Side-chain swaps in a minibinder against a Holliday junction resolvase

The target is a Holliday junction resolvase from an uncultured archaeon.

Target sequence: MNKIDIQRKRNDIRRLFKHSSGIHVNCIRINTGNTEEHERAKFDLCWRLQKLGHHFITEAEFEKGGRADLVNLDLGKCYEIVKSEGKKSIQLKQTKYPLPIEVFEI

Starting binder sequence: MKRKFSLERFKRLLKRQLRPIADELPNMSIFEENGDITVEIDVRPNSPEAILAVIRIVKRVIRYFRRLRDDDDDDDDDDDQ

Structure prediction before any mutation:
């Protein structure tokens, strides 16, 4: 895939999100409501994506509603960081999100 | 009236806490959004150690501000800073 096609795909995915969410590419937005453990896991994922050369956004709100912890703009998927008791709620989120969800348990 | 917690006061405290790593600071934006303080850190061209240190410090400063707000019911915001 050439550079132009890669950037077009990234832009198509960004269009799924509210304007305020889609302009903060490759930045980590700290969520004051999350635990330090949750924010550390979010950073670890962002760092892995940076090493892969992928673009990402965090704390991203879909135009149709719902907020993702982290979105991979190259692969078109969301990462949701949960504790083990939160796994069942992800199935409900998947019915609402227009992108697939990958779960990271902490 | 005492000074209110403000973005300017948050920035001053954060800069003081970041002083030990001032030479390695990532690019970051600090702004007010919907009556709350938002911090964004640019991950590109930075070391992981620097970014982790900033995240830890930002969380600590936010916790400090939350405690001051929670402890205000017996003392007014009587901060002479």
């Amino acid at each position: 895939m050439n550079k132009i096609d890669i950037q077009r795909k990234r832009n198509d995915i960004r269009r799924l999100f509210k304007h305020s969410s889609g302009i903060h590419v490759n930045c980590i937005r700290i969520n004051t409501g999350n635990t330090e453990e949750h924010e550390r896991a979010k950073f670890d994922l962002c760092w892995r994506l940076q090493k892969l050369g992928h673009h990402f956004i965090t704390e991203a709100e879909f135009e149709k509603g719902g907020r993702a912890d982290l979105v991979n703009l190259d692969l078109g998927k969301c990462y949701e960081i949960v504790k083990s008791e939160g796994k069942k709620s992800i199935q409900l989120k998947q019915t609402k999100y227009p992108l697939p969800i990958e779960v990271f348990e902490i | 009236m005492k000074r209110k917690f403000s973005l300017e006061r948050f920035k001053r405290l954060l800069k003081r806490q970041l002083r030990p790593i001032a030479d390695e600071l990532p690019n970051m934006s600090i702004f007010e959004e919907n009556g709350d303080i938002t911090v964004e850190i640019d991950v590109r061209p930075n070391s992981p150690e620097a970014i982790l240190a900033v995240i830890r410090i930002v969380k600590r400063v936010i916790r400090y501000f939350r405690r001051l707000r929670d402890d205000d019911d017996d003392d007014d915001d009587d901060d002479d800073q």

All structures and binding effects described here come from computation, not from measurement.

Mutant 1. The binder's Arg66, in its second helix, is swapped to Leu. The arginine rests against target Thr32 and hydrogen-bonds to its backbone and side chain. After the swap, the predicted affinity is about the same. Leu66 makes no lasting contact, while binder Lys59 gains a hydrogen bond to the backbone of target Asn31, so the arginine's bonds seem dispensable or replaceable. The starting design remains the reference, the best design so far, from which the next mutant is made.

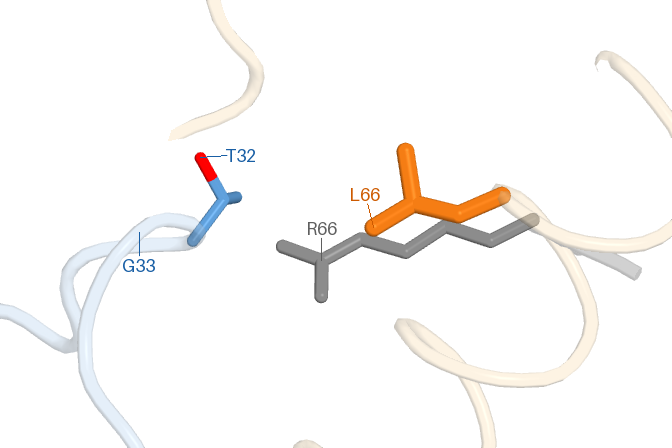
Arg66 to Leu beside target Thr32 and Gly33, with the old side chain in gray, the new one in orange and target residues in blue. In every panel, a dashed line is a polar contact in that particular model; a bond that most other predictions lack is treated as absent in the text.

Mutant 2. The swap is Ala53 to Glu, at a position in the binder's second helix with no steady target contact. The prediction is that binding is sharply up. Glu53 makes no steady contact either, but binder Val43 now meets target Phe43, binder Arg56 meets target Glu36, and binder Lys59 bonds to the backbone of target Asn31. The effect may be indirect, perhaps through the seating of the helix. This mutant becomes the reference.

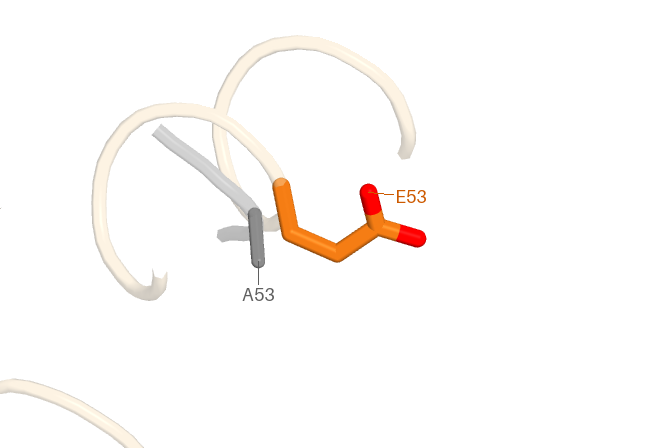
Ala53 to Glu, with no target residue close enough to be drawn.

Mutant 3. Binder Ile41, in the second strand, is shortened to Val. The isoleucine pairs its backbone with target Ile28 and lays its side chain against target Ile28 and Ile30. Modelled binding is worse than that of the reference. Val41 keeps the backbone bond but loses the packing, which suggests that the extra carbon is needed to reach this hydrophobic patch. Ile41 stays.

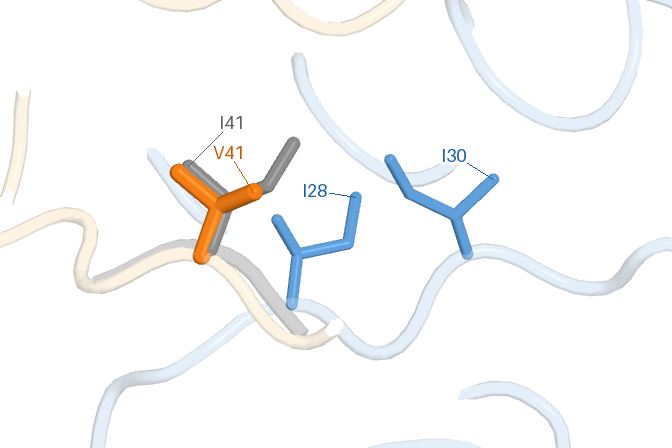
Ile41 to Val, with target Ile28 and Ile30.

Mutant 4. Two binder swaps come together, Glu40 to Asp in the second strand and Arg56 to Leu in the second helix. Glu40 lies against target His24, Cys27 and Arg29, hydrogen-bonding to the histidine and forming a salt bridge with the arginine; Arg56 touches target Glu36. The pair is predicted to hinder binding severely. Both new residues keep these contacts, yet binder Val43 leaves target Phe43, and binder Lys59 loses its bonds to the backbone of target Asn31 and Thr32. The interface may have shifted, though neither swap can be singled out. Both are dropped.

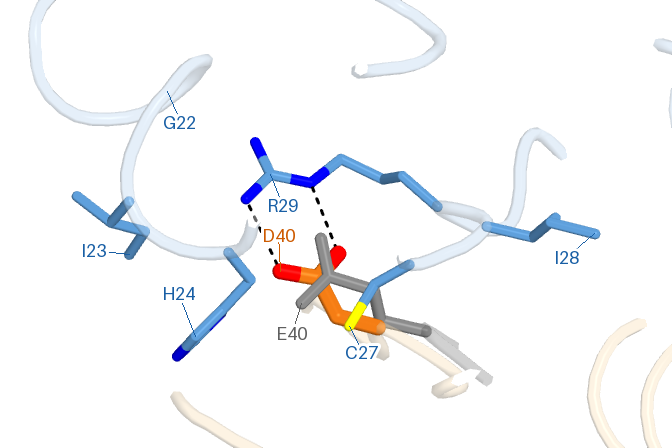
Glu40 to Asp among target residues including His24, Cys27 and Arg29.

Mutant 5. The binder takes Asp42 to Met in the second strand and Leu52 to Glu in the second helix. Asp42 touches target Cys27, and Leu52 leans on target Arg40 and Phe43. After these swaps, the computed affinity is far lower. The binder cannot be placed reliably on the target, so there are no new contacts to read. Putting a charge against an aromatic ring is a plausible cost, but Met42 may also contribute. The reference stands.

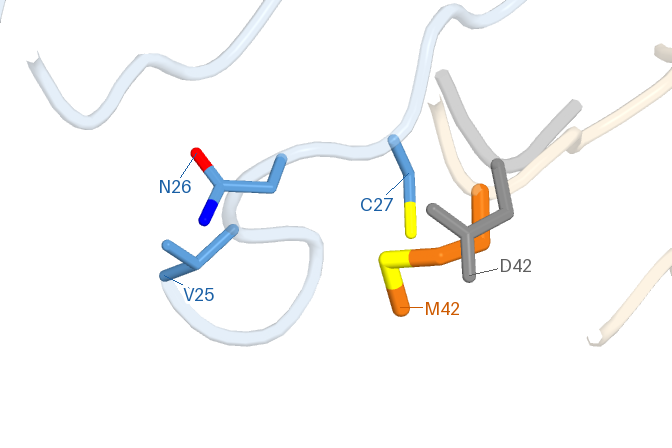
Asp42 to Met, with target Val25, Asn26 and Cys27.

Mutant 6. Binder Phe31, which only grazes target Arg29 from the first strand, is swapped to Asn. Here the computed call is that binding is down. Asn31 has no stable target contact, and binder Thr38 also loses its hold on Arg29. A large ring may help to organize the packing around that arginine, even with little direct contact. The swap is discarded.

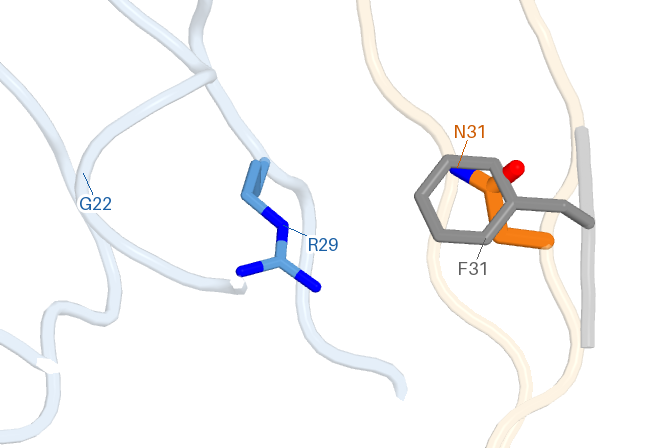
Phe31 to Asn, with target Gly22 and Arg29.

Mutant 7. The swap is Asn46 to Met, in the binder loop before the second helix, where the asparagine just brushes target Trp47. Predicted binding is far worse than that of the reference. Met46 touches the tryptophan just as lightly, while binder Glu40 loses target Cys27 and binder Val43 loses target Phe43 and Gln50. Asparagine often stabilizes turns, so its role may be to shape the loop that positions these residues. Asn46 is retained.

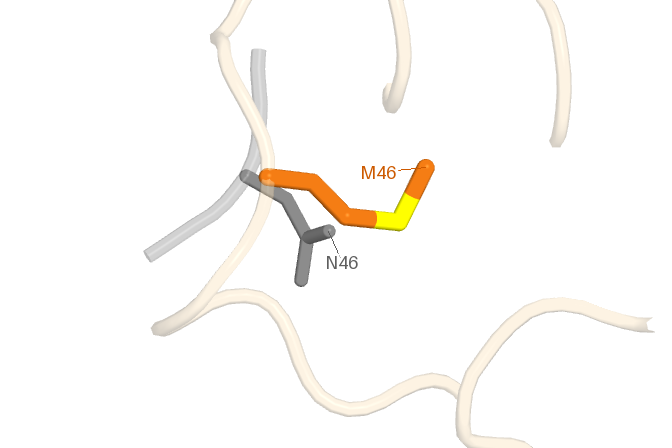
Asn46 to Met, with no target residue near enough to appear.

Mutant 8. This mutant combines Glu33 to Arg in the binder's first strand with Arg63 to Lys in its second helix. The old residues form salt bridges with target Arg29 and Glu36, respectively. In the model, the pair is roughly neutral for binding. Arg33 sits near the like charge of target Arg29 but bridges to target Glu61, and Lys63 makes no lasting contact. The new bridge may offset the losses, or these charge pairs may be worth little. Neither swap is kept.

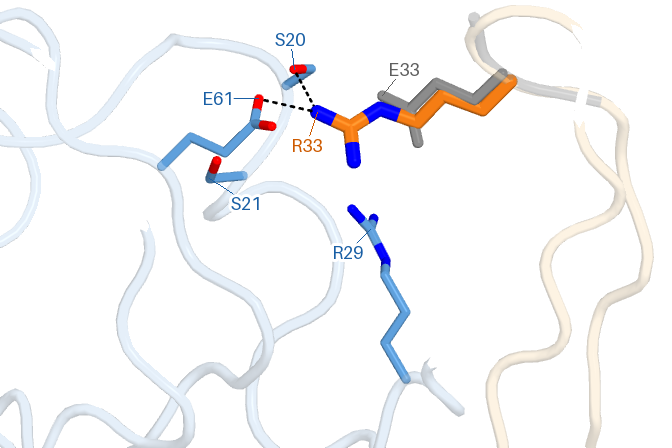
Glu33 to Arg, with target Ser20, Ser21, Arg29 and Glu61.

Mutant 9. The binder swaps are Phe31 to Tyr and Leu52 to Ile. Phe31 skims target Arg29, and Leu52 rests on target Arg40 and Phe43. After both, the expected affinity is about the same. Tyr31 lightly touches target His24 and Arg29, and Ile52 keeps the leucine's partners. Binder Glu40 loses its salt bridge and binder Asp42 its contact with target Cys27, but both swaps conserve side-chain character, which may explain the tolerance. The reference is unchanged.

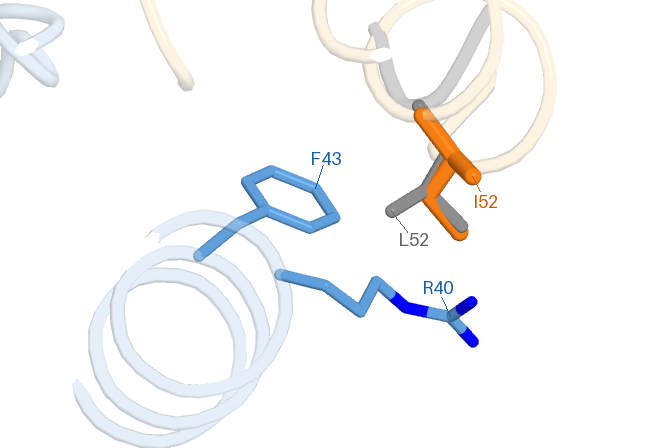
Leu52 to Ile, with target Arg40 and Phe43.

Mutant 10. The binder takes Glu33 to Phe and, in the second helix, Lys59 to Asp. Glu33 bridges to target Arg29, while Lys59 touches target Glu36 and bonds to the backbone of target Asn31, Thr32 and Asn34. The prediction is that binding is up. Phe33 lies against target Glu61 and Arg67, and Asp59 sits against target Glu36 despite their like charges. Binder Ile37 now pairs its backbone with target Thr32, which binder Phe10 also reaches, although binder Val39 and Ile41 stop packing against target Ile30. The longer strand pairing and new aromatic contacts may outweigh the costs, but the credit cannot be divided between the swaps. Both enter the reference.

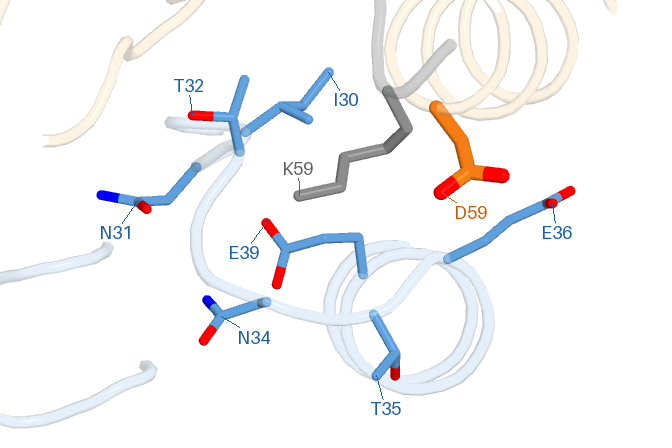
Lys59 to Asp near target residues including Asn31, Thr32, Asn34 and Glu36.

Mutant 11. Phe31 to Tyr returns, now with Thr38 to Ile in the binder's second strand. Both old residues lie against target Arg29, and Thr38 hydrogen-bonds to target Asn31. Computed binding is better than that of the reference. Tyr31 hydrogen-bonds to the arginine, and Ile38 covers both it and the asparagine. Isoleucine suits a strand and offers more nonpolar surface than threonine. Tyr31 came with no gain in mutant 9, but the background differed, so either swap may contribute here. Both are carried forward.

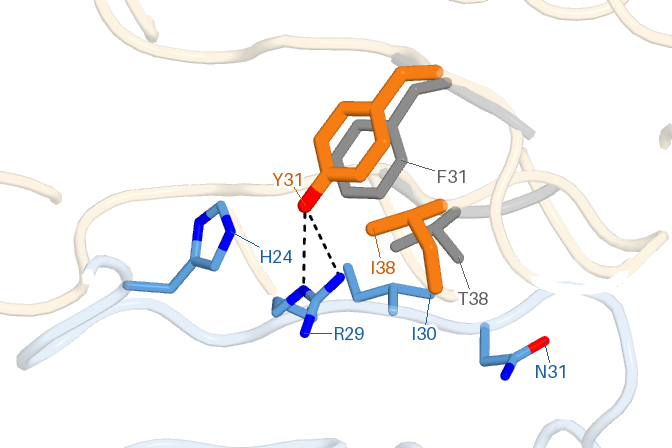
Thr38 to Ile and Phe31 to Tyr, with target His24, Arg29, Ile30 and Asn31.

Mutant 12. The binder swaps are Tyr31 to His and Glu40 to Ile. Tyr31 bonds to target Arg29, while Glu40 bonds to target His24 and also touches target Cys27 and Arg29. Together the swaps are predicted to hinder binding. His31 has no steady contact, Ile40 keeps the packing without the hydrogen bond, and binder Arg44 leaves target Asn26. Losing either hydrogen bond could account for the decline. The reference stands.

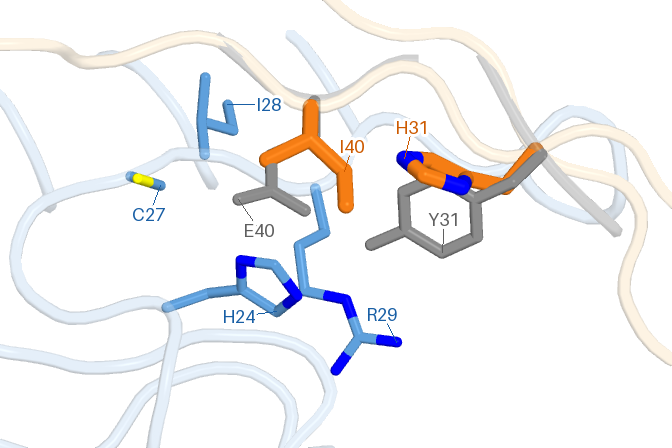
Glu40 to Ile and Tyr31 to His, with target His24, Cys27, Ile28 and Arg29.

Mutant 13. The binder's second strand takes Val39 to Ala and Asp42 to Glu. Val39 pairs its backbone with target Ile30, and Asp42 only skirts target Asn26 and Cys27. After the swaps, the modelled affinity is about the same. Those contacts persist, while binder Pro45 gains target Gln50 and binder Arg44 loses target Asn26. In this reference, position 39 appears to act mainly through its backbone, which alanine supplies equally well. Neither swap is adopted.

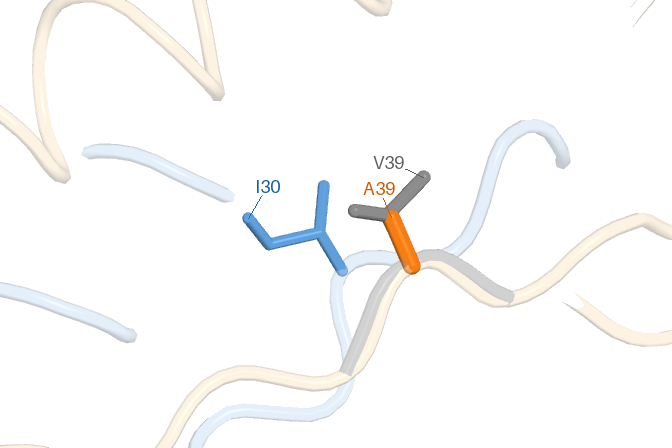
Val39 to Ala beside target Ile30.

Mutant 14. The same binder strand takes Asp36 to Asn and Ile37 to Val. Asp36 brushes target Asn31, Thr32 and Gly33, while Ile37 rests on that threonine and hydrogen-bonds to it through the backbone. The computed call is that binding is essentially flat. Asn36 remains peripheral, and Val37 loses the packing but keeps the hydrogen bonds, which probably matter more. The reference is unchanged.

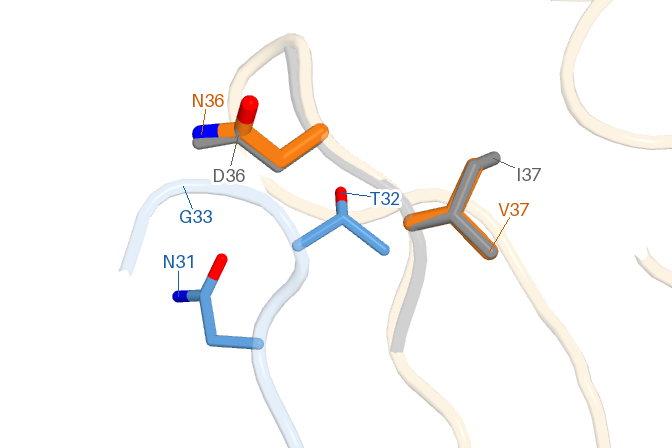
Ile37 to Val and Asp36 to Asn, with target Asn31, Thr32 and Gly33.

Mutant 15. Binder Glu40 to Asp is paired with Asp59 to His. Glu40 bonds to target His24 and touches target Cys27 and Arg29; Asp59 abuts target Glu36. Predicted binding is far worse than that of the reference. Asp40 forms a salt bridge with the arginine but loses the histidine bond and the cysteine contact, and His59 meets target Thr35 and Glu36. Binder Ile37 loses its bonds to target Thr32, and binder Phe33 leaves target Glu61. As in mutant 4, Asp40 accompanies a large loss with distant effects, suggesting that the shorter acid pulls the binder out of position. Both swaps are dropped.

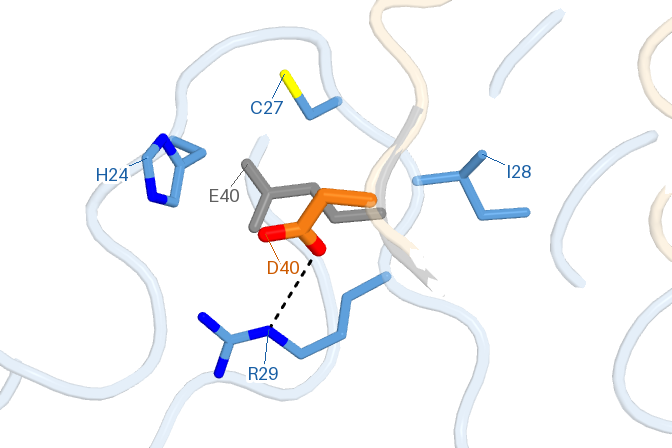
Glu40 to Asp, with target His24, Cys27, Ile28 and Arg29.

Mutant 16. The binder takes Phe33 to Tyr and, in the loop after the second strand, Arg44 to Glu. Phe33 contacts target Glu61 and Arg67, and Arg44 contacts target Asn26 and Gln50. The pair is expected to be about neutral for binding. Tyr33 trades its packing for a hydrogen bond to target Glu61, and Glu44 keeps only target Gln50. Binder Leu52 gains target Arg40, while binder Ile55 exchanges target Phe43 for Glu36. Gains and losses seem to balance, and the reference stays.

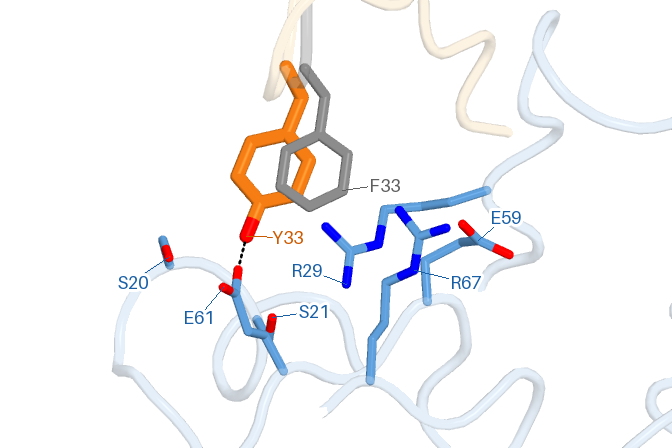
Phe33 to Tyr among target residues including Arg29, Glu61 and Arg67.

Mutant 17. Binder Asp59, which sits against the like charge of target Glu36, is now swapped to His alone. Afterwards the predicted affinity is about the same. His59 touches target Thr35 and Glu36, binder Arg63 bridges to that glutamate, and binder Val54 loses target Ile30. Removing the apparent repulsion brings no net gain, and the swap is not kept. Its neutrality points to Asp40 as the main liability in mutant 15.

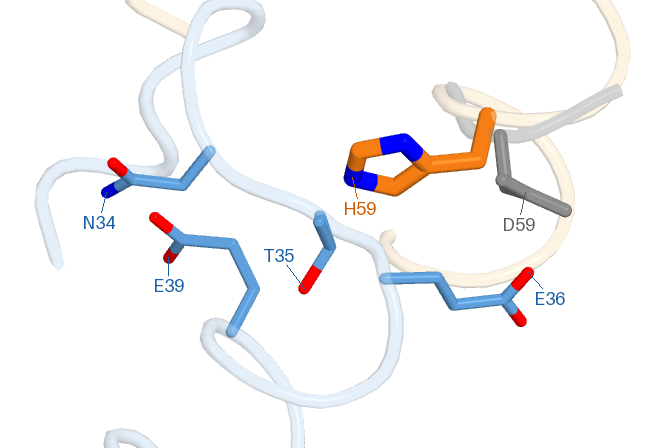
Asp59 to His, with target Asn34, Thr35, Glu36 and Glu39.

Mutant 18. The binder swaps are Ile37 to Val and Asp59 to Leu. Ile37 touches and hydrogen-bonds to target Thr32, and Asp59 lies against target Glu36. The prediction is that binding is down. Leu59 nestles among target Ile30, Thr32, Glu36 and Glu39, and binder Val39 and Ile41 regain their packing against that isoleucine. However, Val37 loses steady contact, and binder Phe10, Phe33 and Ile38 each lose a partner. Since Val37 keeps its bonds in mutant 14, the leucine, alone or with the valine, probably displaces this end of the strand. Neither swap is retained.

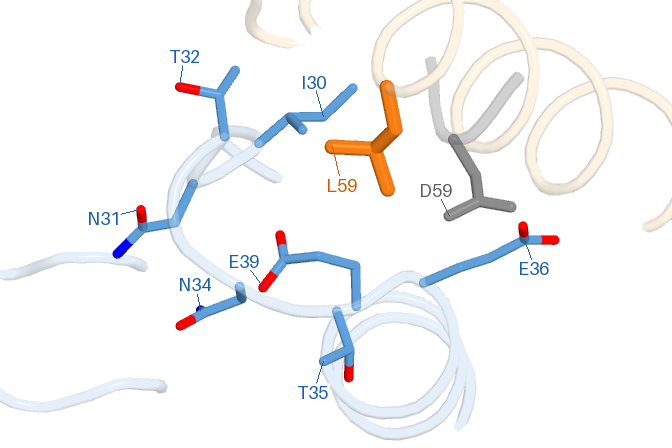
Asp59 to Leu among target residues including Ile30, Thr32, Glu36 and Glu39.

Mutant 19. The binder takes Glu40 to Met and Asp59 back to Lys. Glu40 bonds to target His24 and touches target Cys27 and Arg29, while Asp59 meets target Glu36. In the model, the pair greatly hinders binding. Met40 keeps the packing without the hydrogen bond, and Lys59 recovers its bonds to the target backbone. Binder Val39 and Ile41 regain packing, but binder Tyr31 loses its bond to target Arg29, and binder Phe10 and Phe33 leave target Thr32 and Glu61, respectively. The missing glutamate and the restored lysine may both contribute, and the mutant is set aside.

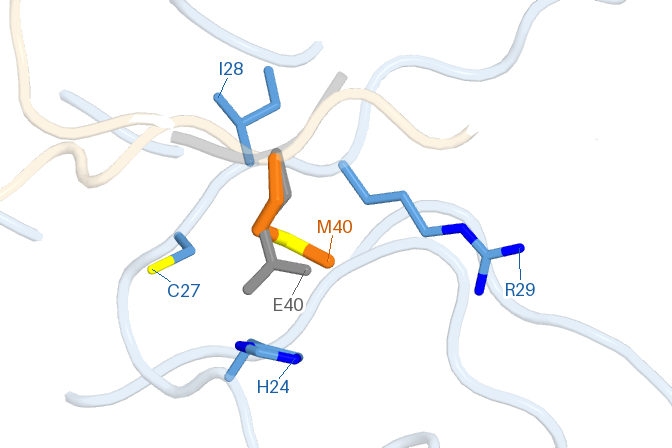
Glu40 to Met, with target His24, Cys27, Ile28 and Arg29.

The best design overall is mutant 11, which carries Phe31 to Tyr, Glu33 to Phe, Thr38 to Ile, Ala53 to Glu and Lys59 to Asp. It is predicted to bind far better than the starting design, with a confidently modelled interface.

Final binder sequence: MKRKFSLERFKRLLKRQLRPIADELPNMSIYEFNGDIIVEIDVRPNSPEAILEVIRIVDRVIRYFRRLRDDDDDDDDDDDQ

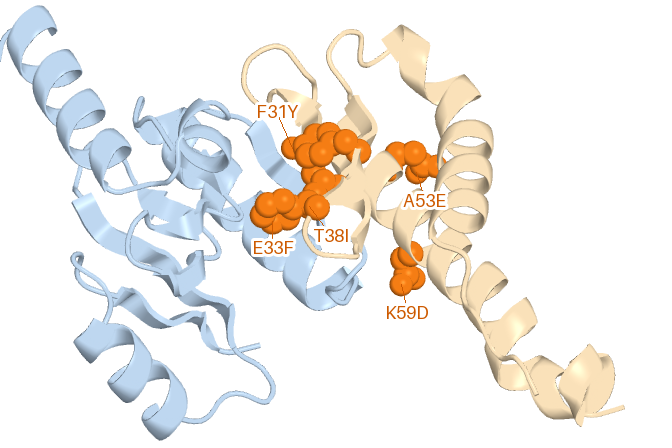
The final complex, with the target in pale blue, the binder in pale orange and the side chains that differ from the start as orange spheres.

Against this target, the predictions favor a binder that pairs with the exposed strand edge and covers the adjoining hydrophobic surface. The backbones of binder residues 37, 39, 41 and 43 bond to target Thr32, Ile30, Ile28 and Asn26, respectively. Smaller side chains are tolerated at 37 and 39 while that pairing holds, but position 41 does better with isoleucine than valine. Nonpolar binder residues Val43, Pro48, Ile51, Leu52 and Ile55 cover the patch around target Phe43 and Trp47, and binder Val54 and Val58 cover target Ile30.

Around target His24 and Arg29, the predictions favor glutamate at binder position 40: every mutant replacing it fares worse, although each also carries a second swap. They also favor a large aromatic ring at 31, with Tyr31 and Ile38 gaining as a pair, as do Phe33 and Asp59. Binder Glu53 and Asn46 are preferred despite little or no target contact. The binder changes to avoid are shortening Glu40 or Ile41, placing a smaller polar residue at 31 or methionine at 46, and, less certainly, introducing a charge at 52 or leucine or lysine at 59. An added salt bridge or extra local packing is no assurance of better predicted binding, especially when strand pairing is lost in exchange.